# Antibody variants against a Paracoccus DUF3572 protein

Our target is a DUF3572 domain-containing protein from Paracoccus: MTNPTETARDIADRLMLHVLGDPELLSSLMGRSGITPDQLRALVNGPDIHGFILDFVAESDDRVMQCADATGISAAEIGHAARLLNRRD

Our starting binder is an antibody Fv: VH: QVQLVQSGAEVKKPGSSVKVSCKASGYDISLYFTNWVRQAPGQGLEYLGIILPLVDWINYNEKFKGRVTITADKSTSTAYMELSSLRSEDTAVYYCARLNNYKTSSPDRSNVWGQGTMVTVSS VL: DVVMTQSPLSLPVTLGQPASISCRSSQSVQLGVSNNFLYWFQQRPGQSPRRLIYQASNRASGVPDRFSGSGSGTDFTLKISRVEAEDVGVYYCMQGIRLPFTFGQGTKLEIK

Here is the predicted structure of the unmutated complex.
């Protein structure tokens, strides 16, 4: 049995690989307000990447649905992972 | 249309290094993961590591304990894998591959493998 | 690392007969309700590997429908309903849930 936080981290890992591996999503992530290539490089190689990815995916219903269709991870599972991991202080 | 073309076969002595190139044509290598996999003669496939050149995101298989270095040159659309402190056990065919294994509506995001580079390590 | 174990390692088959290859993982490769990060590759003699099946059961583009994948969690199967001469080669499963991705040992399919 896997606890919910471990499942949420696995979901975030898989979404990260999907987003970074999809040129259209990667371009949208880079087009996000104010982020430079150097800032993105630091972010993806830093400890905050999972929260950043979950926030990025959750920004639009269309993006959630695209990610769900591509990965097979349901919109509900994505939403739950975002709530669990982004509640950290 | 989309392909990965690797550098030619190499014969190396133990203790030396080898650098294998992998040139992408038909797409921009900087926007895609490139994976490195090897296959010793008569053996199965073994994963070495992965790079996303746009943001220099790299992950290595820890089995190689810092002997492997993966880089890319975005201007030439070429990825590189360098293996140092070569041993006879490193004799293998080395592959680069784009392994986007998710369901997608775009066929150009499918798997692409290089032709392989034979590296022979002998004294 | 997730260990992938294939059986059999050698599979001689008569043309036109079915073939079945098993793959087991040391940890679950299932995420969520039904998504299995399990992939099958074919390597014909002298060629690079090519993808046959992604996410346990989906055929890749251009793969004949005589190939099918099934299973979930830790136990997976690749089936060929009627083996043809072009199917000779080595078949590998791979898990794609955690880096480093890992492969099974390979199953060599031969025509007897």
């Amino acid at each position: 049995m896997t606890n919910p936080t471990e499942t949420a981290r696995d979901i975030a890992d898989r979404l990260m690989l999907h987003v970074l591996g999809d040129p259209e999503l990667l371009s949208s992530l880079m087009g996000r307000s104010g982020i430079t290539p150097d800032q993105l490089r630091a972010l993806v190689n830093g400890p905050d990447i999972h929260g950043f990815i979950l926030d990025f995916v959750a920004e639009s219903d269309d993006r959630v649905m695209q990610c769900a269709d591509a990965t097979g991870i349901s919109a509900a599972e994505i939403g739950h992972a975002a709530r669990l991991l982004n509640r950290r202080d | 249309q989309v392909q990965l073309v690797q550098s030619g076969a190499e014969v190396k002595k133990p203790g030396s290094s080898v650098k294998v190139s992998c040139k992408a044509s038909g797409y921009d290598i900087s926007l895609y993961f490139t994976n490195w996999v090897r296959q010793a003669p008569g053996q199965g496939l073994e994963y070495l590591g992965i790079i996303l050149p746009l943001v220099d995101w790299i992950n290595y298989n820890e089995k190689f304990k810092g002997r492997v270095t993966i880089t890319a040159d975005k201007s030439t659309s070429t990825a590189y894998m360098e293996l140092s402190s070569l041993r006879s056990e490193d004799t293998a065919v080395y592959y680069c591959a784009r392994l986007n294994n998710y369901k997608t509506s775009s066929p150009d995001r499918s798997n692409v493998w290089g032709q392989g580079t034979m590296v022979t390590v002998s004294s | 690392d997730v260990v992938m174990t294939q059986s059999p390692l050698s599979l001689p088959v008569t043309l036109g007969q079915p073939a079945s290859i098993s793959c087991r993982s040391s940890q679950s490769v299932q995420l969520g309700v039904s998504n299995n990060f399990l992939y099958w590759f074919q390597q014909r003699p002298g060629q690079s590997p090519r993808r046959l099946i992604y996410q346990a059961s989906n055929r890749a583009s251009g793969v004949p429908d005589r190939f099918s994948g099934s299973g979930s969690g830790t136990d997976f199967t690749l089936k060929i309903s009627r083996v043809e001469a072009e199917d000779v080669g080595v078949y590998y499963c791979m898990q794609g849930i955690r880096l480093p991705f890992t492969f099974g040992q390979g199953t060599k399919l031969e025509i007897k």

The site is mostly helical. It has a hydrophobic surface that includes target L17, L20, L26, L40 and V44, charged residues such as D10, R14, D22 and R41, and a stretch from A70 to I73 where a helix runs into a loop. All the structures and outcomes we will discuss are computed, and none has been measured.

Binder residues carry HC or LC for the heavy or light chain, and residues without a prefix belong to the target. Numbering is sequential along each chain. We compare every mutant with the parent, meaning the best design so far.

1. We begin with HC R109K and LC R98H. In CDR-H3, HC R109 forms salt bridges with D22 and E24 and lies against P23, while LC R98 in CDR-L3 pairs with D10. Computed binding goes down, and we keep the parent. Neither new residue holds a steady contact. Lost charge pairing is a plausible cause, but we cannot tell which replacement is responsible.

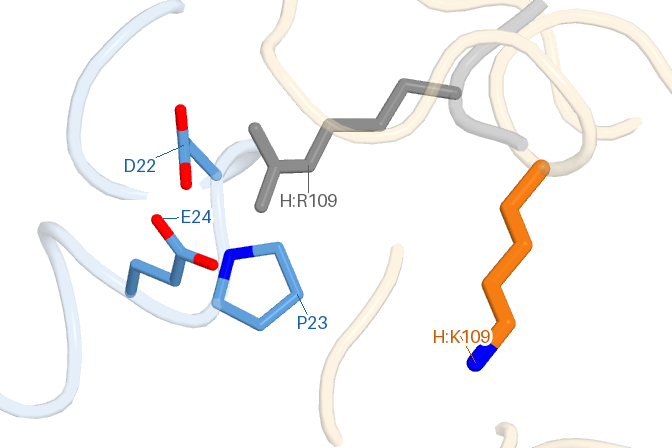
HC R109K beside D22, P23 and E24, with the old side chain in gray, the new one in orange and target residues in blue. In every panel, a dashed line is a polar contact in that particular model; some don't hold up in repeat predictions, and the text doesn't count them.

2. Next come HC Y32V in CDR-H1 and HC L52I in CDR-H2. The tyrosine rests on P23, and the leucine on L20 and L26. The pair is expected to hurt, so we set it aside. The valine loses P23, and the isoleucine retains only L20. A shorter side chain and a shifted branch probably fit this surface less closely, although both are hydrophobic.

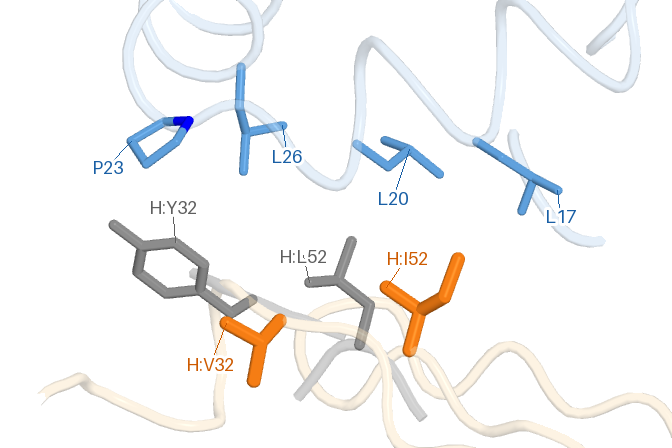
HC L52I and HC Y32V with target L17, L20, P23 and L26.

3. This mutant combines HC D56E with LC R98H. The CDR-H2 aspartate makes a salt bridge with R41, as the arginine does with D10. Predicted binding falls, and the parent stays. The glutamate still lies against R41 and gains a backbone hydrogen bond with N45, but its salt bridge is gone, and the histidine only grazes D10. Keeping a charge does not guarantee keeping its partner, though either replacement could account for the drop.

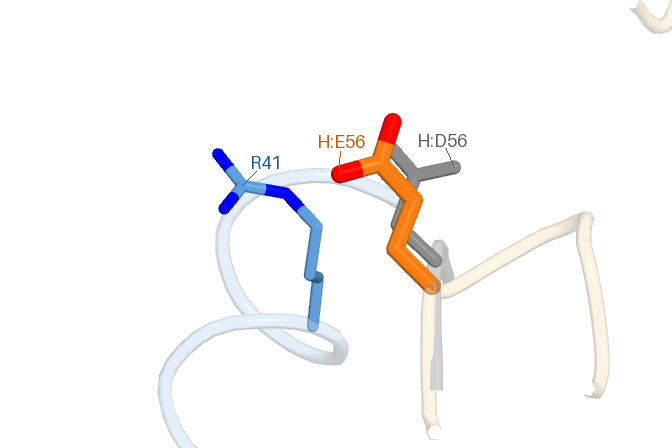
HC D56E next to target R41.

4. Now take HC D56P with LC G32H. The aspartate pairs with R41, and the CDR-L1 glycine just brushes E77. Computed binding goes down sharply, and both are dropped. No reliable bound arrangement emerges, so we have no new contacts to read. Proline restricts the backbone and histidine needs room that glycine does not, so either might distort its loop.

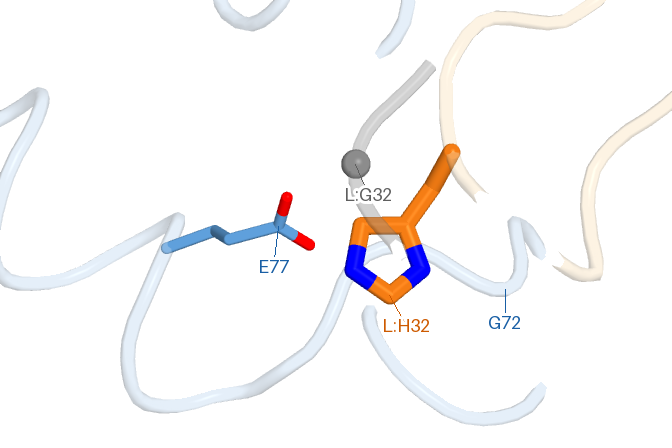
LC G32H with target G72 and E77.

5. In CDR-H3 we have HC N100D and HC K103T. The asparagine has no lasting contact, and the lysine's backbone hydrogen-bonds to the backbone of A70. Predicted binding is about the same, so the parent stands. The aspartate finds no partner, the threonine skims H18, and LC G32 gains a backbone hydrogen bond with E77. Small losses and gains may cancel.

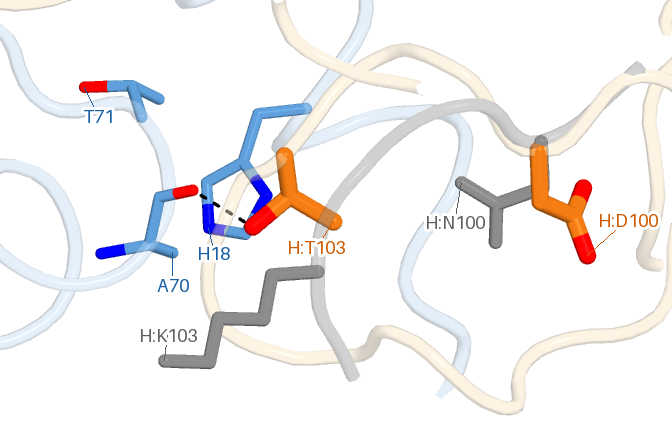
HC K103T and HC N100D near target H18, A70 and T71, with the old binder laid onto the new pose.

6. HC W57T replaces a CDR-H2 tryptophan that covers M16, L17 and V44. This is expected to hurt, and the tryptophan stays. Threonine reaches only V44, while nearby HC V55 loses its contacts with V44 and N45. The likely problem is that a small polar residue covers too little of this hydrophobic patch.

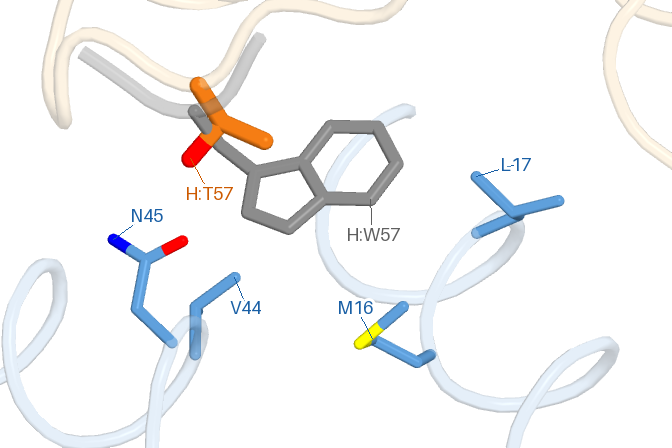
HC W57T with target M16, L17, V44 and N45.

7. Consider HC Y102E, at a CDR-H3 tyrosine that leans on H18. Computed binding goes up, and this mutant becomes the parent. The glutamate keeps H18, reaches A70 and forms a salt bridge with R14. Placing a negative charge beside that arginine probably explains the gain.

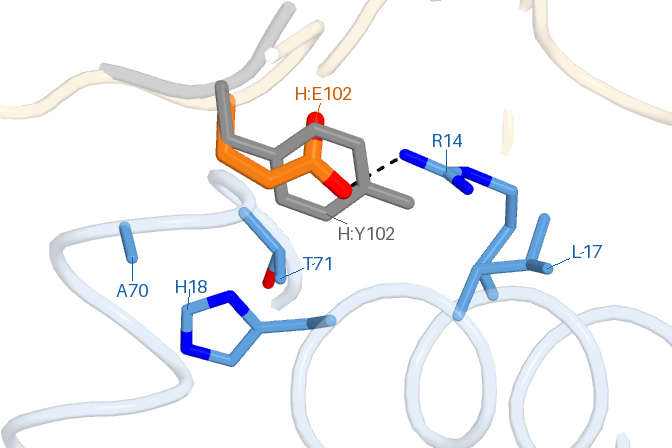
HC Y102E among target R14, H18 and A70.

8. Here the replacements are HC K103L and LC G32N. The lysine lies against A70 and bonds to it backbone to backbone, while the glycine sits at the fringe of E77. We see a large fall in predicted binding and keep neither. The leucine makes a backbone hydrogen bond with R14, and the asparagine bonds to the backbone of G72, but the binder shifts and HC E102 loses R14 and H18. The new bonds seem a poor trade for that rearrangement.

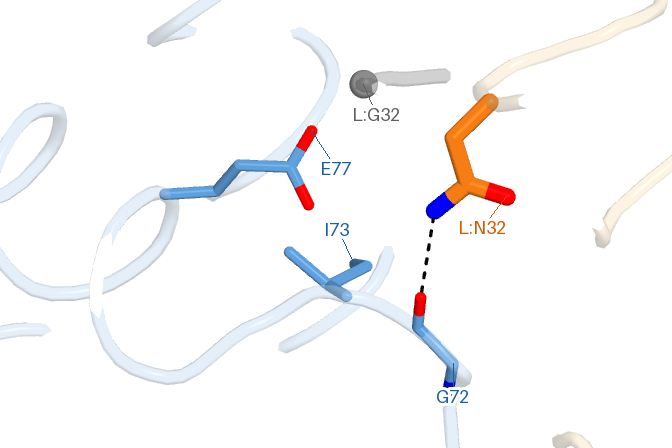
LC G32N near target G72, I73 and E77.

9. HC E102Y restores the tyrosine, alongside LC N35A in CDR-L1. The glutamate pairs with R14 and touches H18 and A70; the asparagine bonds to the backbone of T71 and contacts T71 and G72. The combination is expected to help, and it is our new parent. The tyrosine rests on H18 and A70, and the alanine on G72 and I73. Elsewhere, HC D56 loses its salt bridge. Only LC N35A now differs from the start, so the gain over the start belongs to alanine, whose methyl group may sit more snugly against the target loop.

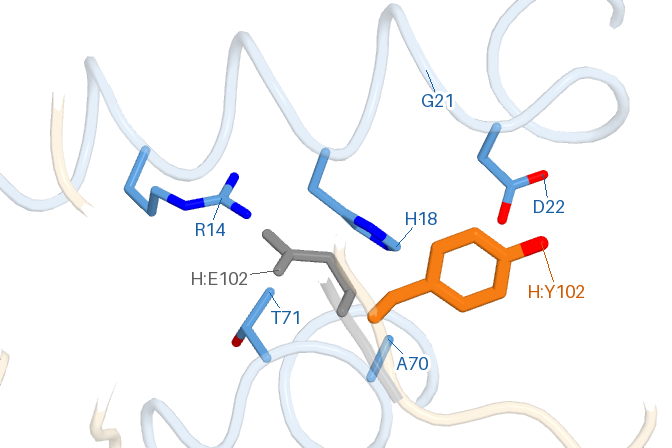
HC E102Y with target R14, H18, D22 and A70.

10. We turn to HC F33L, where a CDR-H1 ring lies across L17, L20 and G21. Computed binding holds level, and the parent is unchanged. Leucine keeps L20 and G21 but gives up L17, while HC W57 picks up L20. A smaller hydrophobic side chain appears sufficient here.

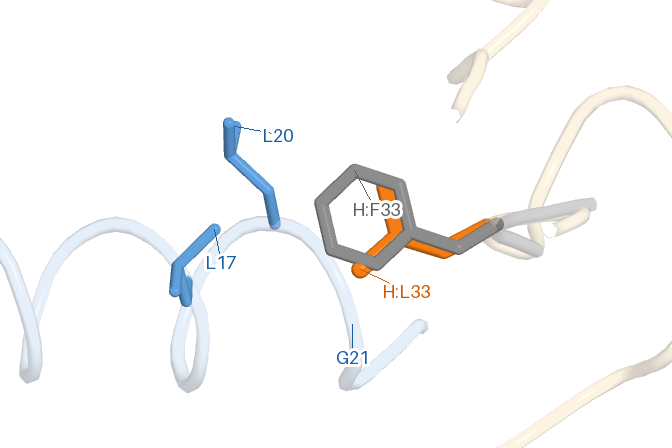
HC F33L against target L17, L20 and G21.

11. HC F33L returns, this time with HC V55I. The phenylalanine covers L17, L20 and G21; the CDR-H2 valine touches L40, R41 and V44 and has a backbone hydrogen bond with N45. Predicted binding rises, and both replacements carry forward. The leucine again contacts L20 and G21. The isoleucine meets P37 and L40, with a backbone hydrogen bond to R41, and HC W57 trades M16 for L20 and a hydrogen bond to N45. Since HC F33L alone is neutral, the larger isoleucine probably supplies the gain, at least in this pairing.

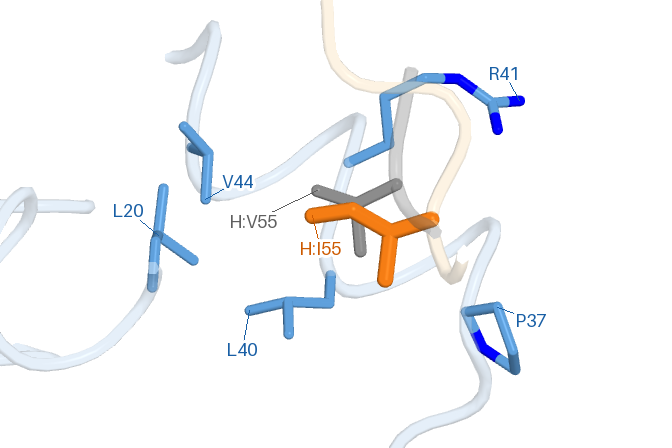
HC V55I with target P37, L40, R41 and V44.

12. On the light chain we have LC Y39L in CDR-L1 and LC I97M in CDR-L3. Both old residues only graze R14. There is little change in computed binding, so we stay with the parent. The leucine has no steady partner, and the methionine lightly brushes D10, R14 and L17. These side chains seem peripheral to the interface.

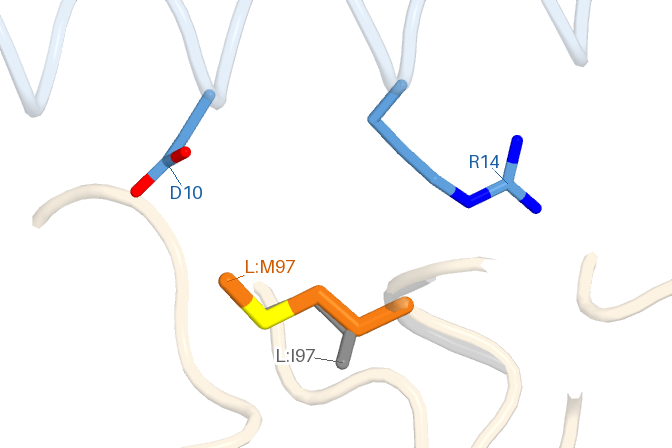
LC I97M near target D10 and R14.

13. HC N101K puts a positive charge in CDR-H3, where the asparagine makes faint contact with R14 and A70. Expect no real difference in binding; the parent remains. The lysine merely skims A70, probably too loosely for its charge to matter.

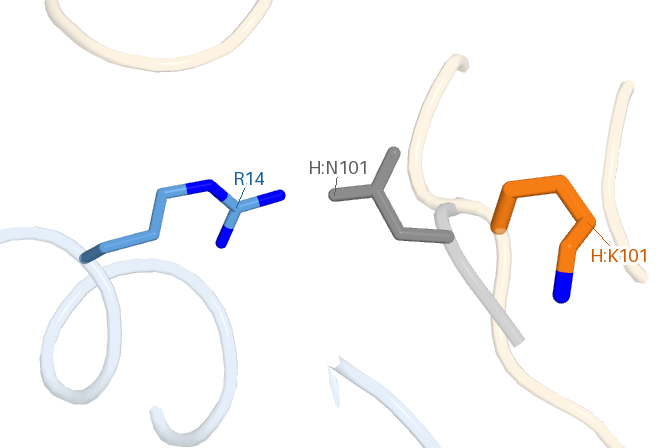
HC N101K with target R14.

14. Now we pair HC L33F with HC R109V. The leucine sits on L20 and G21, and the arginine has a salt bridge with D22. Computed binding is roughly unchanged, and neither is kept. Phenylalanine regains L17, valine loses touch with the target, and HC Y102 moves its hydrogen bond from D22 to the backbone of G21. The arginine's bridge thus looks dispensable here, although the new contacts may be compensating.

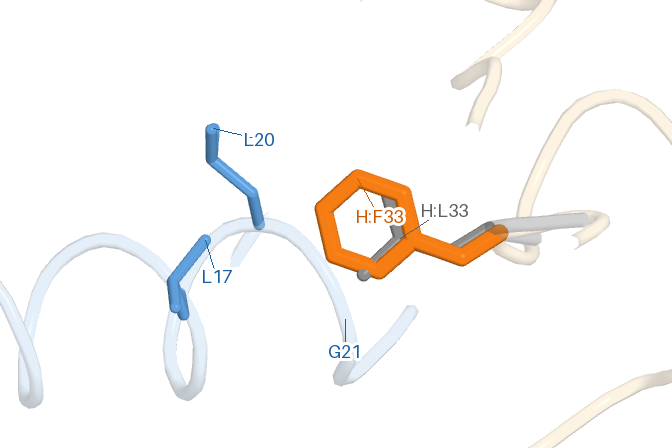
HC L33F beside target L17, L20 and G21.

15. HC W57F changes the tryptophan that now contacts L20 and V44 and hydrogen-bonds to N45. The prediction is for about equal binding, so the parent holds. Phenylalanine preserves the hydrophobic contacts without the hydrogen bond, and LC R98 loses its bridge to D10. Set beside the threonine mutant, this suggests that a bulky hydrophobic ring matters more than the bond.

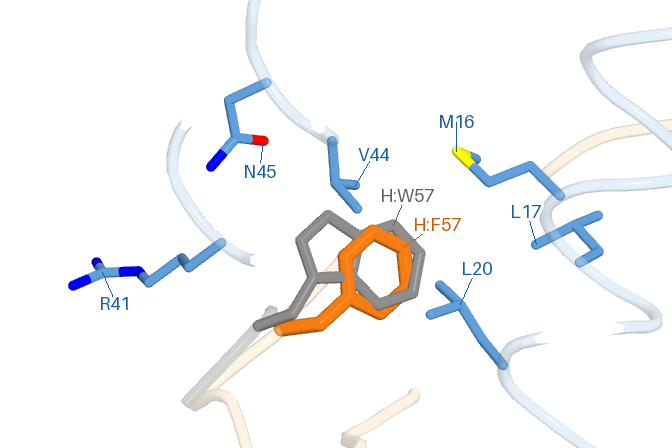
HC W57F with target L20, V44 and N45.

16. LC F37W and LC L99F both enlarge a side chain. The CDR-L1 phenylalanine lies against R14, T71 and I73, and the CDR-L3 leucine against L17. Computed binding goes down steeply, and we retain the parent. The tryptophan keeps R14 and T71 but loses I73, while the new phenylalanine has no stable contact. The larger rings may not fit these spaces, though we cannot separate their effects.

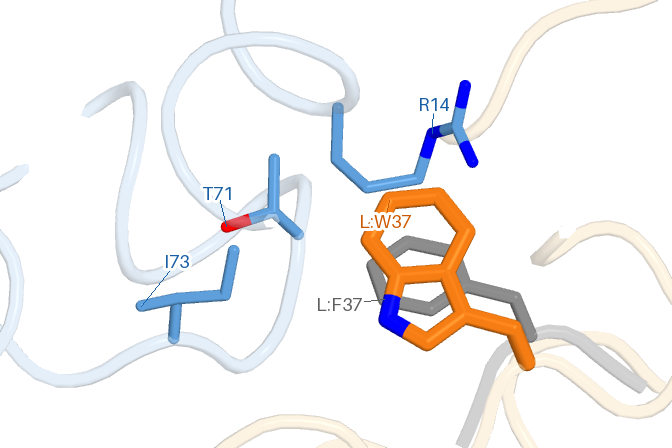
LC F37W among target R14, T71 and I73.

The best design is mutant 11, which carries HC F33L, HC V55I and LC N35A. Its interface is modelled with confidence, and its predicted binding is far better than that of the start.

Here is its sequence: VH: QVQLVQSGAEVKKPGSSVKVSCKASGYDISLYLTNWVRQAPGQGLEYLGIILPLIDWINYNEKFKGRVTITADKSTSTAYMELSSLRSEDTAVYYCARLNNYKTSSPDRSNVWGQGTMVTVSS VL: DVVMTQSPLSLPVTLGQPASISCRSSQSVQLGVSANFLYWFQQRPGQSPRRLIYQASNRASGVPDRFSGSGSGTDFTLKISRVEAEDVGVYYCMQGIRLPFTFGQGTKLEIK

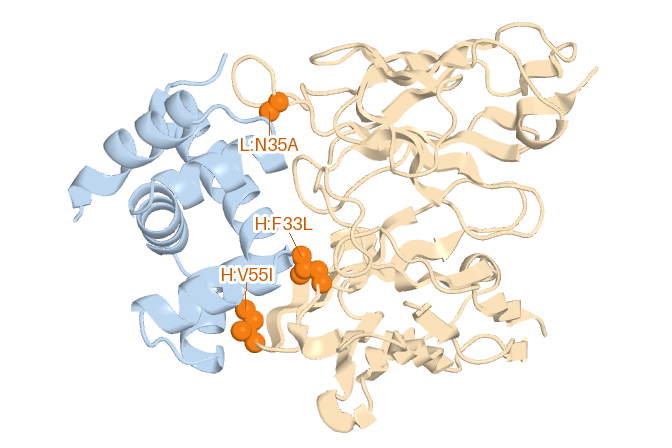
The whole final complex, with the target in pale blue, the binder in pale orange and side chains that differ from the start as orange spheres.

So what does this target want? On the heavy chain, the predictions favor well-fitted hydrophobic side chains over the helices. That means leucine or phenylalanine at HC 33 against L20 and G21, isoleucine at HC 55 against P37 and L40, and tryptophan or phenylalanine at HC 57 against L20 and V44. HC Y32 and HC L52 are worth keeping, though they are only tested together. HC 102 accepts tyrosine, and glutamate facing R14 does better in the starting background; glutamate with LC A35 is untested.

On the light chain, the predictions favor a small alanine at LC 35 against G72 and I73, with LC F37 and LC L99 left at their present size. Arginine at LC 98 is the safer choice opposite D10, but salt bridges deserve some caution, because those from HC D56, HC R109 and LC R98 each vanish in some mutant with no drop in computed binding.

What the predictions disfavor is a small polar residue at HC 57, larger rings at LC 37 and LC 99 together, and the combinations that replace LC G32 or HC D56, although neither of those positions is tested alone.